Researcher: This site on a hydrolase from Hymenobacter lapidiphilus mixes acidic side chains with aromatic rings and loop backbone, so an antibody Fv must bury greasy surface without stranding polar groups.

The target is: MTPNRHGNYPCPCCGFYTLETPPDNTFDICPVCFWEDDGVQLGNPTYAGGANMLSLEQARQHFAQHGSCEPGMQPHVRRPLADELPD

The starting Fv, numbered sequentially along each chain, is: VH: EVQLLESGGGLVQPGGSLRLSCAASGFTDFRYYMNWVRQAPGKGLEWVSSIRVASDNTYYADSLKGRFTISRDNSKNTLYLQMNSLRAEDTAVYYCARERNIGLDIWGQGTLVTVSS VL: QSVLTQPPSASGTPGQRVTISCTGTSSNIGYGNSVSWYQQLPGTAPKLLIYGNNKRASGVPNRFSGSKSGTSASLAISGLRSEDFADYYCGTVDDKNRRLVFGGGTRLEIK

Predicted structure:
């Protein structure tokens, strides 16, 4: 996994470079989509019921349609910052 | 600056109930868990319960399941621990703590609960 | 008993380096879950030293460092000082039930 020029890593759900380290079961929460880095859900993208209510596949679609990884998280998210964009 | 202050501890008889509060201030987002962690006199740290602030999902230590309830009042930035059916082994200092990235980065000073006849 | 095993005590002299081990299982550290370390000075609340295995919390001097390998984690303290007399705890998540767990604690004495 390759960081952007600012040393940030992409969130598995939204793809913005919001993470300080590669997503590797850190339980960090993405500020843009609110996806929590649960390694079971990362390794099994169809598995719901980890730290996140939706599976990774479902969360990606929910983000594309509604702007957050799962229902109820929209009030807590923000737009990506300049250093959180891909190169 | 985020600050946490526990209250509600005291002396209670076995079988009694007590509600602890944790007043929080200075929060800037919802990307964290709140935790209760207890420490019996002369013993180590023991996790009690967590709540995921953004979703209100709750988690409990297996040994305490069914007797303790964690909750939060978002409008008052206050975390609660309702403790029922208290036992002598529940005697401890109870801390509230904020958790981010599996790190409890902010702790209160603790409130003492003593369960004794 | 904790699923994270720490030695009950450790000691060193001023200026030396000491390490404190934390041995977990395949369901927590061995699963890849991040490790945190806490310092508890006598009569005070715990304070976060290390999160994410090796990242220092704000204000923690660089003589504190953390590492993880296999099912074990380690806290290293170099340049020991008398104020480092404290209890030290490791913490992580047990994969089952999203449970936070702590080690039993290590009392560090400075001679």
């Amino acid at each position: 996994m390759t960081p952007n020029r600012h040393g940030n890593y992409p969130c598995p759900c939204c793809g913005f470079y919001t993470l300080e380290t590669p997503p590797d079961n850190t339980f960090d929460i993405c500020p843009v989509c609110f996806w929590e880095d649960d390694g079971v859900q990362l390794g099994n993208p169809t598995y719901a019921g980890g730290a996140n209510m939706l599976s990774l596949e479902q969360a990606r679609q929910h983000f594309a349609q509604h702007g957050s990884c799962e229902p109820g998280m929209q009030p807590h998210v923000r737009r990506p910052l300049a250093d959180e964009l891909p190169d | 600056e985020v600050q946490l202050l526990e209250s509600g501890g005291g002396l209670v008889q076995p079988g009694g109930s007590l509600r602890l509060s944790c007043a929080a201030s200075g929060f800037t987002d919802f990307r964290y868990y709140m935790n209760w962690v207890r420490q019996a006199p002369g013993k180590g740290l023991e996790w009690v319960s967590s709540i995921r602030v953004a979703s209100d999902n709750t988690y409990y230590a297996d040994s305490l399941k069914g007797r303790f309830t964690i909750s939060r009042d978002n409008s008052k930035n206050t975390l609660y621990l309702q403790m029922n059916s208290l036992r002598a082994e529940d005697t401890a200092v109870y801390y509230c703590a904020r958790e981010r990235n599996i790190g409890l980065d902010i702790w209160g000073q603790g409130t003492l609960v003593t369960v004794s006849s | 008993q904790s699923v994270l095993t720490q030695p009950p005590s450790a000691s060193g002299t001023p200026g030396q380096r000491v390490t404190i081990s934390c041995t977990g299982t395949s369901s927590n550290i061995g699963y890849g879950n991040s490790v945190s370390w806490y310092q508890q000075l006598p009569g005070t609340a715990p304070k976060l030293l290390i999160y994410g295995n090796n990242k220092r919390a704000s204000g923690v001097p660089n003589r504190f460092s953390g590492s993880k390998s296999g099912t074990s984690a380690s806290l290293a303290i170099s340049g020991l000082r008398s104020e480092d007399f404290a209890d030290y705890y490791c913490g992580t998540v047990d994969d089952k039930n999203r449970r936070l767990v702590f080690g039993g604690g290590t009392r560090l004495e400075i001679k």

Modeller: Every structure and binding effect here is computed, not measured. Each variant is compared with the best design so far, the template.

Researcher: Which way do heavy Phe30 to Tyr in CDR-H1 and light Asp95 to Asn in CDR-L3 shift affinity?

Modeller: Upward, by prediction, so this becomes the template. Tyr30 keeps the ring contact with target His76, Asn95 settles against target Val40, which Asp only grazed, and heavy Arg31 gains a salt bridge to target Asp28. Shedding negative charge may suit this acidic site, though neither mutation is isolated.

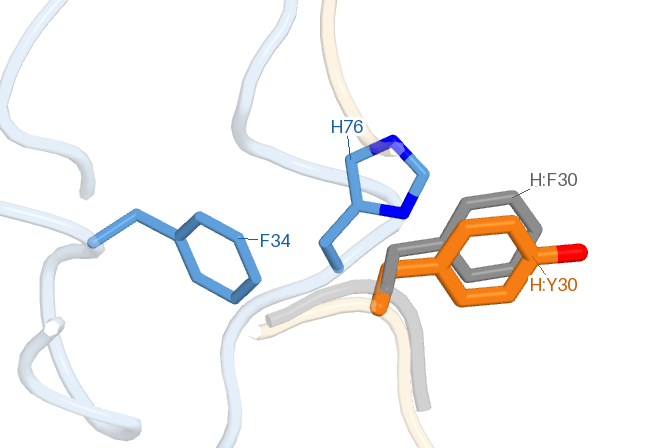
Heavy Phe30 to Tyr near target Phe34 and His76, with the old side chain gray, the new orange and target residues blue. In every panel, a dashed line is a polar contact in that particular model; the text counts only contacts that most of the models share.

Researcher: Do heavy Ser55 to Gly in CDR-H2 and heavy Ile102 to Phe in CDR-H3 leave affinity intact?

Modeller: No, predicted affinity drops sharply. Ile102 lay against target Thr26 and Phe27, whereas Phe only brushes Thr26, suggesting the ring fits poorly. Gly55 gives up a faint contact with target Met73, and heavy Arg31 loses its salt bridge.

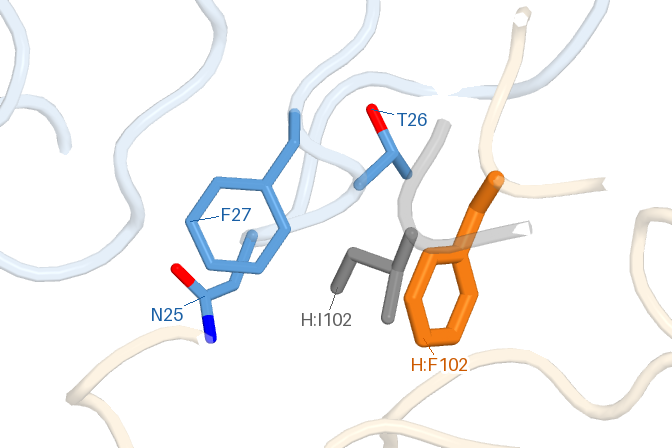
Heavy Ile102 to Phe near target Asn25, Thr26 and Phe27.

Researcher: Heavy Tyr30 to Asn with light Gly32 to Ser in CDR-L1: tighter, looser or the same?

Modeller: Much looser, as modelled. Asn30 adds a hydrogen bond to target His76, and Ser32 skims target Asp24 and Asn25 as Gly did. However, light Ser34 loses its hydrogen bonds to the target's Asn25 backbone, perhaps because replacing glycine constrains the loop.

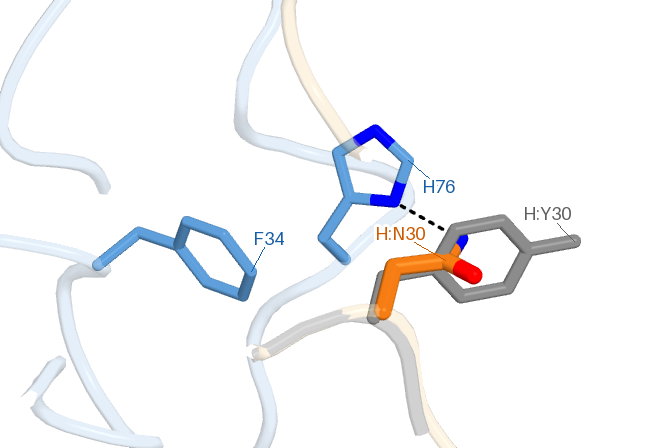
Heavy Tyr30 to Asn near target Phe34 and His76.

Researcher: What follows from heavy Ile102 to Met and light Val93 to Phe in CDR-L3?

Modeller: Binding is expected to be far weaker, and no reliable pose emerges. Both original residues rest against target Phe27, where compact, branched side chains may fit better than longer ones.

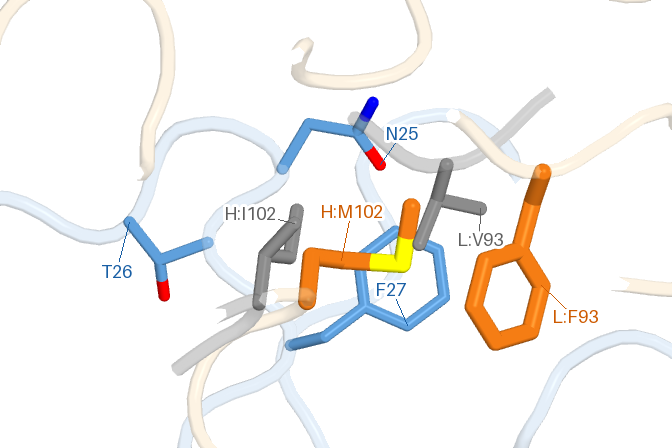
Heavy Ile102 to Met and light Val93 to Phe near target Asn25, Thr26 and Phe27.

Researcher: Are heavy Asn101 to His in CDR-H3 and light Gly32 to Ser beneficial, detrimental or neutral?

Modeller: Strongly detrimental, by prediction. The pose shifts: position 101 leaves target Asp28 for Phe27 and Glu36, and Ser32 drifts toward target Val40 and Tyr47. Heavy Arg31 loses its hold on target Asp28, Ile29 and Pro31, which the new contacts apparently cannot repay.

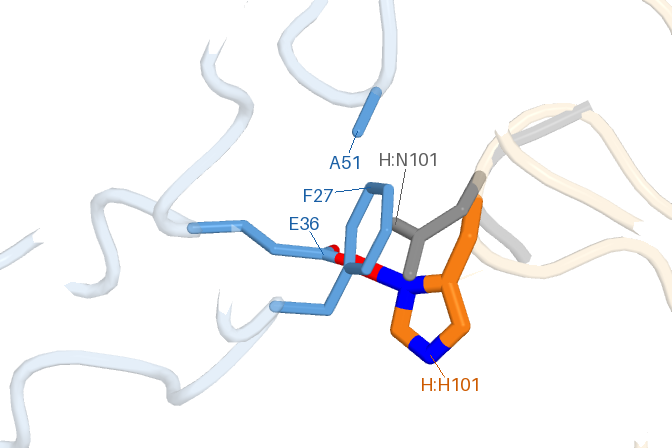
Heavy Asn101 to His near target Phe27, Glu36 and Ala51, with the old binder laid onto the new pose.

Researcher: Where does affinity go with heavy Tyr30 to Thr and heavy Arg31 to Val, both in CDR-H1?

Modeller: It likely falls steeply, although Thr30 hydrogen-bonds to target His76. Val31 retains contact with target Ile29, Pro31 and Phe34, but cannot make arginine's bonds to Asp28 and the Ile29 backbone. Heavy Arg100 takes those over, seemingly without making up the loss.

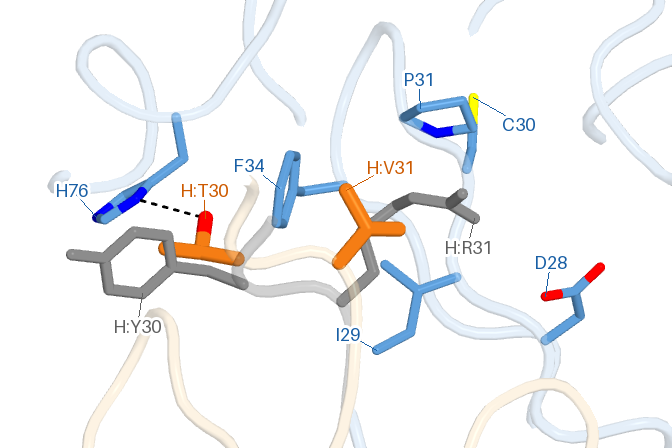
Heavy Tyr30 to Thr and Arg31 to Val near target Asp28, Ile29, Pro31, Phe34 and His76.

Researcher: Does affinity survive heavy Arg31 to Gly and light Arg98 to Gly in CDR-L3?

Modeller: No, it is predicted to plunge, and the docking becomes uncertain. Arg98 lay against target Phe27 and paired with Glu36. Glycine at both positions removes positive charge and nonpolar surface together.

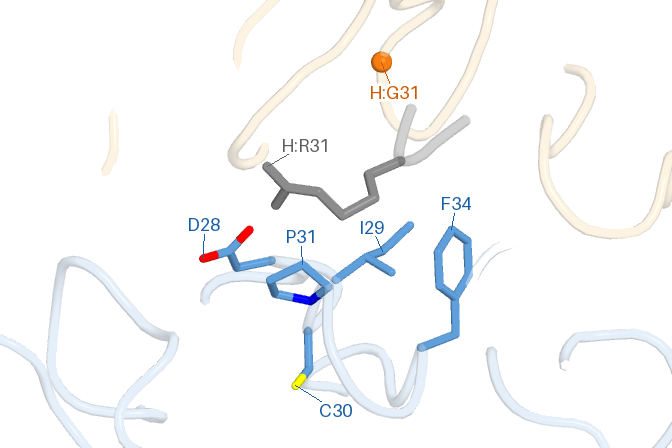
Heavy Arg31 to Gly near target Asp28, Ile29, Pro31 and Phe34, with the variant laid onto the earlier pose.

Researcher: What is the verdict on heavy Asn101 to Ile with light Gly32 to Tyr?

Modeller: Far looser, in the prediction. Ile101 adds target Thr26 to its Asp28 contact, and Tyr32 reaches target Asn25, Gly39 and Val40. Yet light Ser34 loses its main-chain bond to Asn25, and a greasy side chain beside a carboxylate may be costly.

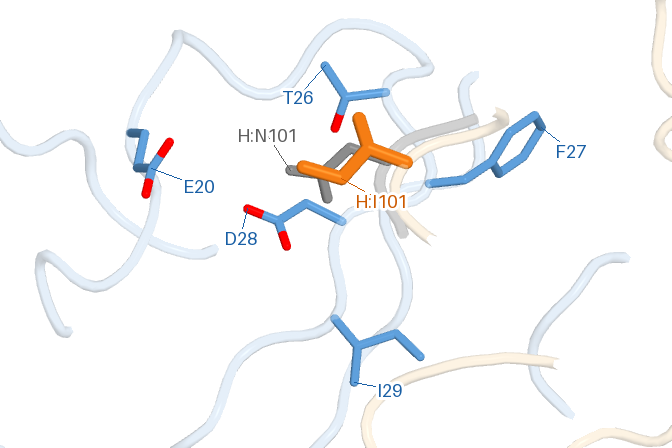
Heavy Asn101 to Ile near target Glu20, Thr26 and Asp28.

Researcher: What consequence do heavy Arg31 to Lys and heavy Tyr33 to Asn, also in CDR-H1, have?

Modeller: Modelled binding weakens greatly, with no trustworthy placement. Tyr33 both leaned on and hydrogen-bonded to target Glu36, which Asn may be too short to do. Lys keeps the charge but lacks arginine's broad hydrogen-bonding head.

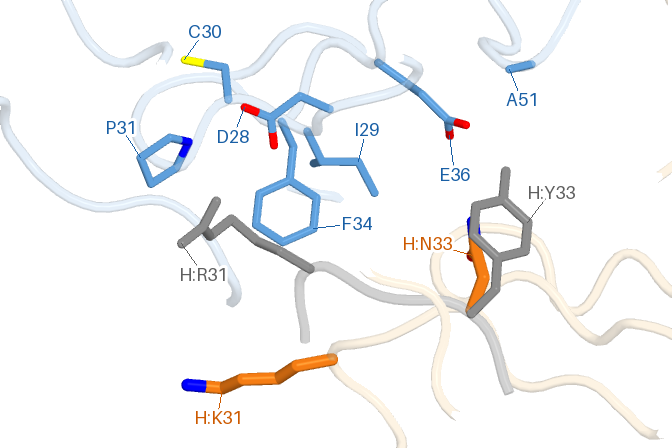
Heavy Arg31 to Lys and Tyr33 to Asn near target Asp28, Ile29, Phe34 and Glu36, with the variant laid onto the earlier pose.

Researcher: Which label fits heavy Asn101 to Lys with light Leu100 to Tyr in CDR-L3?

Modeller: Beneficial, by prediction, and both carry into the new template. Lys101 stays against target Asp28 and extends to a salt bridge with Glu20, a plausible source of the gain. Light position 100 has no lasting target contact either way, though it could act indirectly. The heavy Arg31 salt bridge disappears, as does light Lys55's contact with target Thr21.

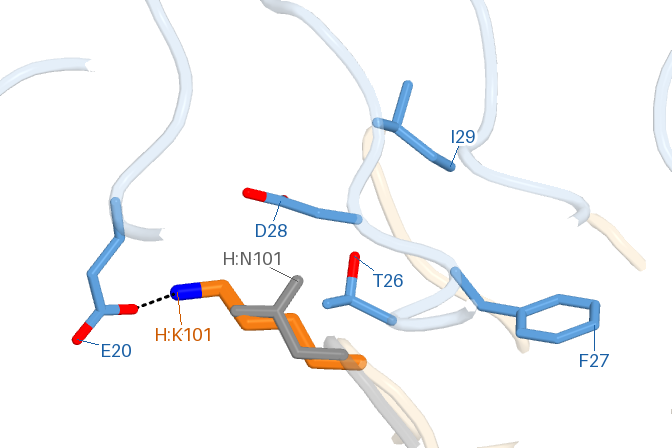
Heavy Asn101 to Lys near target Glu20, Thr26 and Asp28.

Researcher: How do heavy Ser55 to Asp and light Tyr31 to Phe in CDR-L1 move affinity?

Modeller: Likely downward. Phe31 preserves tyrosine's contacts with target Asn25, Gly39 and Val40. Asp55 sits closer against target Met73 but also near Glu70, so repulsion is a reasonable suspect. Light framework Tyr51 also loses its hydrogen bond to target Glu20.

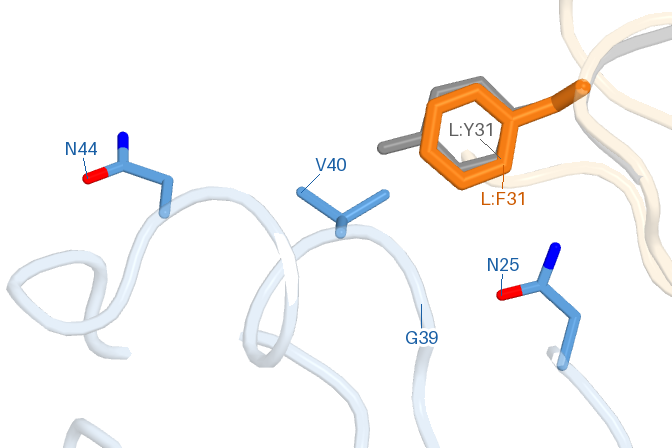
Light Tyr31 to Phe near target Asn25, Gly39, Val40 and Asn44.

Researcher: Is affinity preserved with light Tyr31 to Phe and light Ser34 to Lys, both in CDR-L1?

Modeller: Yes, predicted affinity is about the same, and the template stays. Lys34 trades serine's bonds to target Asn25 for a salt bridge and hydrogen bond with Asp24. Phe31 keeps only target Val40, and light Val93 and Asn95 lose contacts, so gains and losses may cancel.

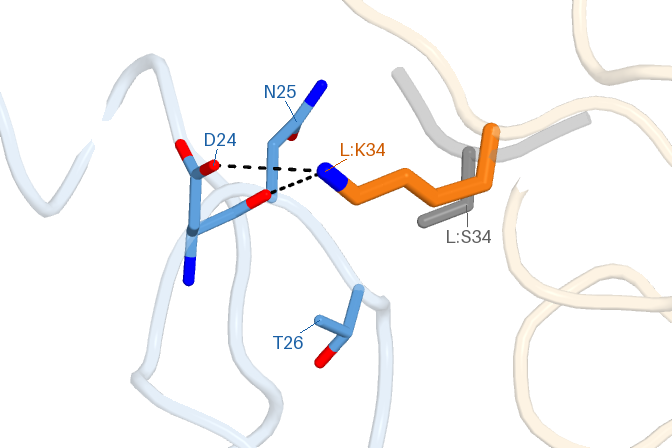
Light Ser34 to Lys near target Asp24, Asn25 and Thr26.

Researcher: Heavy Tyr33 to Phe with light Tyr31 to Asn: tighter, looser or the same?

Modeller: Much looser, as computed. Phe33 still touches target Glu36 but has no hydroxyl to bond with it. Asn31 keeps the backbone bond to target Asn25 but no longer covers Gly39 and Val40. Either loss could matter.

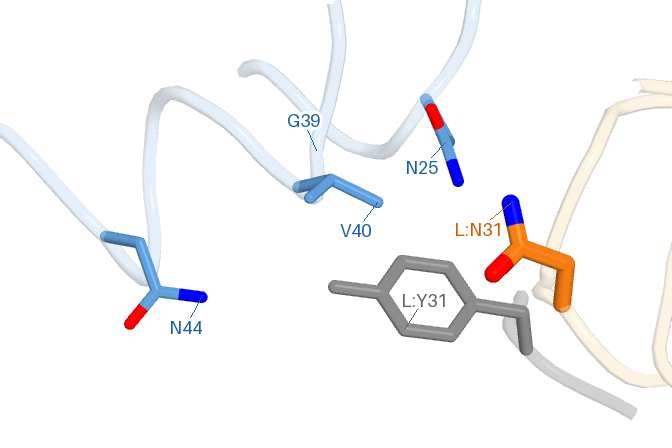
Light Tyr31 to Asn near target Asn25, Gly39, Val40 and Asn44.

Researcher: What do heavy Ala54 to His in CDR-H2 and light Asn33 to Ile in CDR-L1 do to binding?

Modeller: They are predicted to weaken it greatly. His54 adds target His76 to alanine's Phe34 and Met73 contacts, and Ile33 presses on target Phe27, which Asn scarcely reached. Light Tyr31 and Tyr51 lose contacts, but the interface does not clearly explain so large a drop.

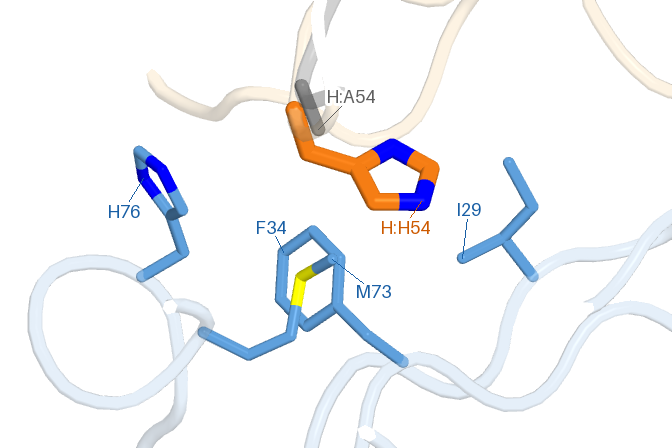
Heavy Ala54 to His near target Phe34, Met73 and His76.

Researcher: How would you label heavy Arg52 to Met in CDR-H2 with light Tyr31 to His?

Modeller: Highly detrimental, as modelled. The Fv takes a different pose in which neither new residue holds the target. Neutral Met cannot replace the salt bridge to target Glu36, and His31 abandons target Asn25, Gly39 and Val40.

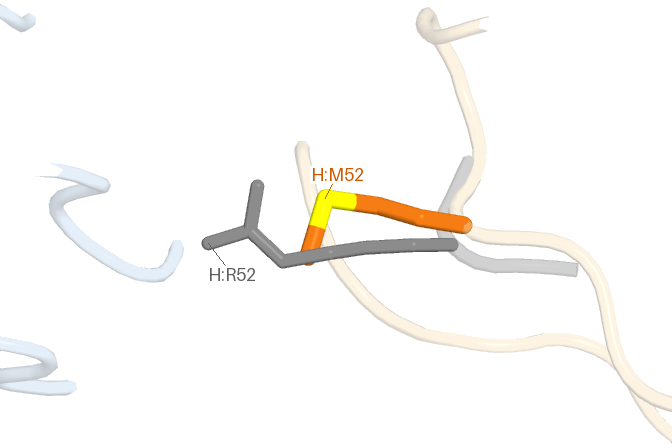
Heavy Arg52 to Met, with the old binder laid onto the new pose and no target residue close enough to draw.

Researcher: In which direction do heavy Arg31 to Val and light Ser34 to His take affinity?

Modeller: Far downward, by prediction. Val31 keeps the nonpolar contacts but loses the hydrogen bond to the target's Ile29 backbone. His34 rests on target Thr26 instead of bonding to Asn25. Both ends of the interface thus give up backbone anchors, a likely cost.

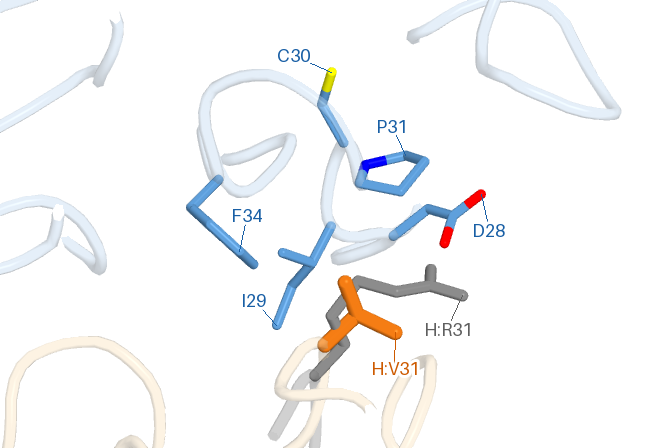
Heavy Arg31 to Val near target Asp28, Ile29, Pro31 and Phe34.

Researcher: Do heavy Arg31 to Lys and light Asn33 to Ile leave affinity intact?

Modeller: No, expected affinity drops heavily. Lys31 lies along target Ile29, Pro31 and Phe34 but misses the backbone hydrogen bond, hinting that charge alone is insufficient. Ile33 gains contact with target Asn25 and Phe27, though it also appears in another poor variant and may share the blame.

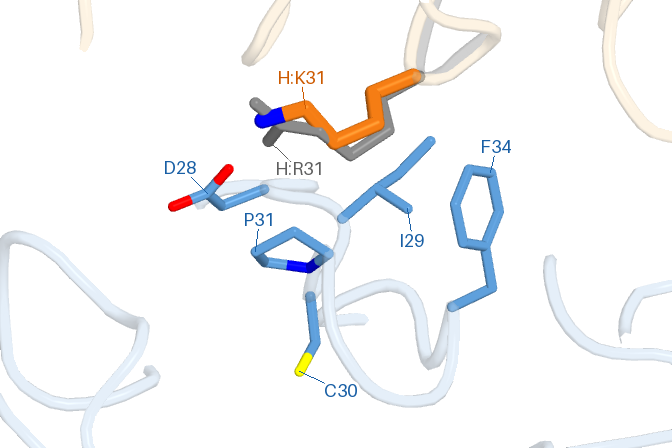
Heavy Arg31 to Lys near target Asp28, Ile29, Pro31 and Phe34.

Researcher: What is the verdict on light Ser34 to Leu with light Val93 to Trp?

Modeller: Far looser, by prediction, without a dependable pose. Leu lacks the hydroxyl that serine offered the target's Asn25 backbone, and Trp may crowd target Phe27 where valine fitted.

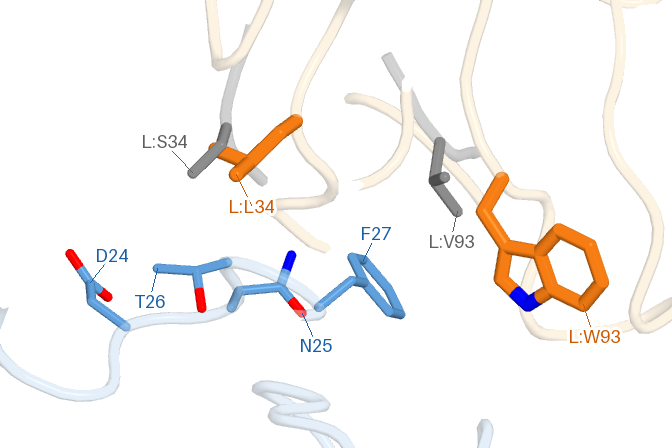
Light Ser34 to Leu and Val93 to Trp near target Asp24, Asn25, Thr26 and Phe27.

Researcher: Which design is best overall?

Modeller: The one carrying heavy Phe30 to Tyr and Asn101 to Lys, plus light Asp95 to Asn and Leu100 to Tyr. It is predicted to bind far better than the start, with a confidently modelled interface.

Its sequence is: VH: EVQLLESGGGLVQPGGSLRLSCAASGFTDYRYYMNWVRQAPGKGLEWVSSIRVASDNTYYADSLKGRFTISRDNSKNTLYLQMNSLRAEDTAVYYCARERKIGLDIWGQGTLVTVSS VL: QSVLTQPPSASGTPGQRVTISCTGTSSNIGYGNSVSWYQQLPGTAPKLLIYGNNKRASGVPNRFSGSKSGTSASLAISGLRSEDFADYYCGTVDNKNRRYVFGGGTRLEIK

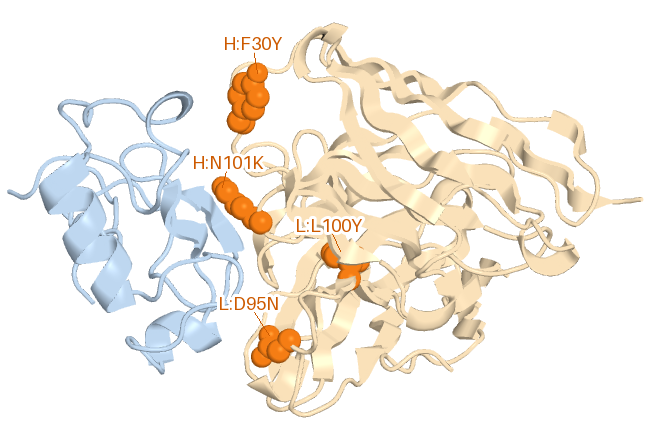
The final complex, target pale blue and binder pale orange, with side chains that differ from the start as orange spheres.

Researcher: What does this target want from a binder?

Modeller: The predictions favor positive side chains facing its acids: heavy Lys101 at target Glu20, and heavy Arg52 and light Arg98 at Glu36, supported by heavy Tyr33's hydroxyl. They favor backbone bonds from heavy Arg31 to target Ile29, and from light Gly32 and Ser34 to target Asn25, though Lys34 is tolerated alongside light Phe31. Rings suit heavy 30 at target His76 and light 31 at target Val40, while compact heavy Ile102 and light Val93 suit target Phe27.

Since mutations come in pairs, individual blame is tentative. Still, the predictions disfavor replacing heavy Arg31 or light Gly32, adding bulk around target Phe27, and placing an acid near target Glu70.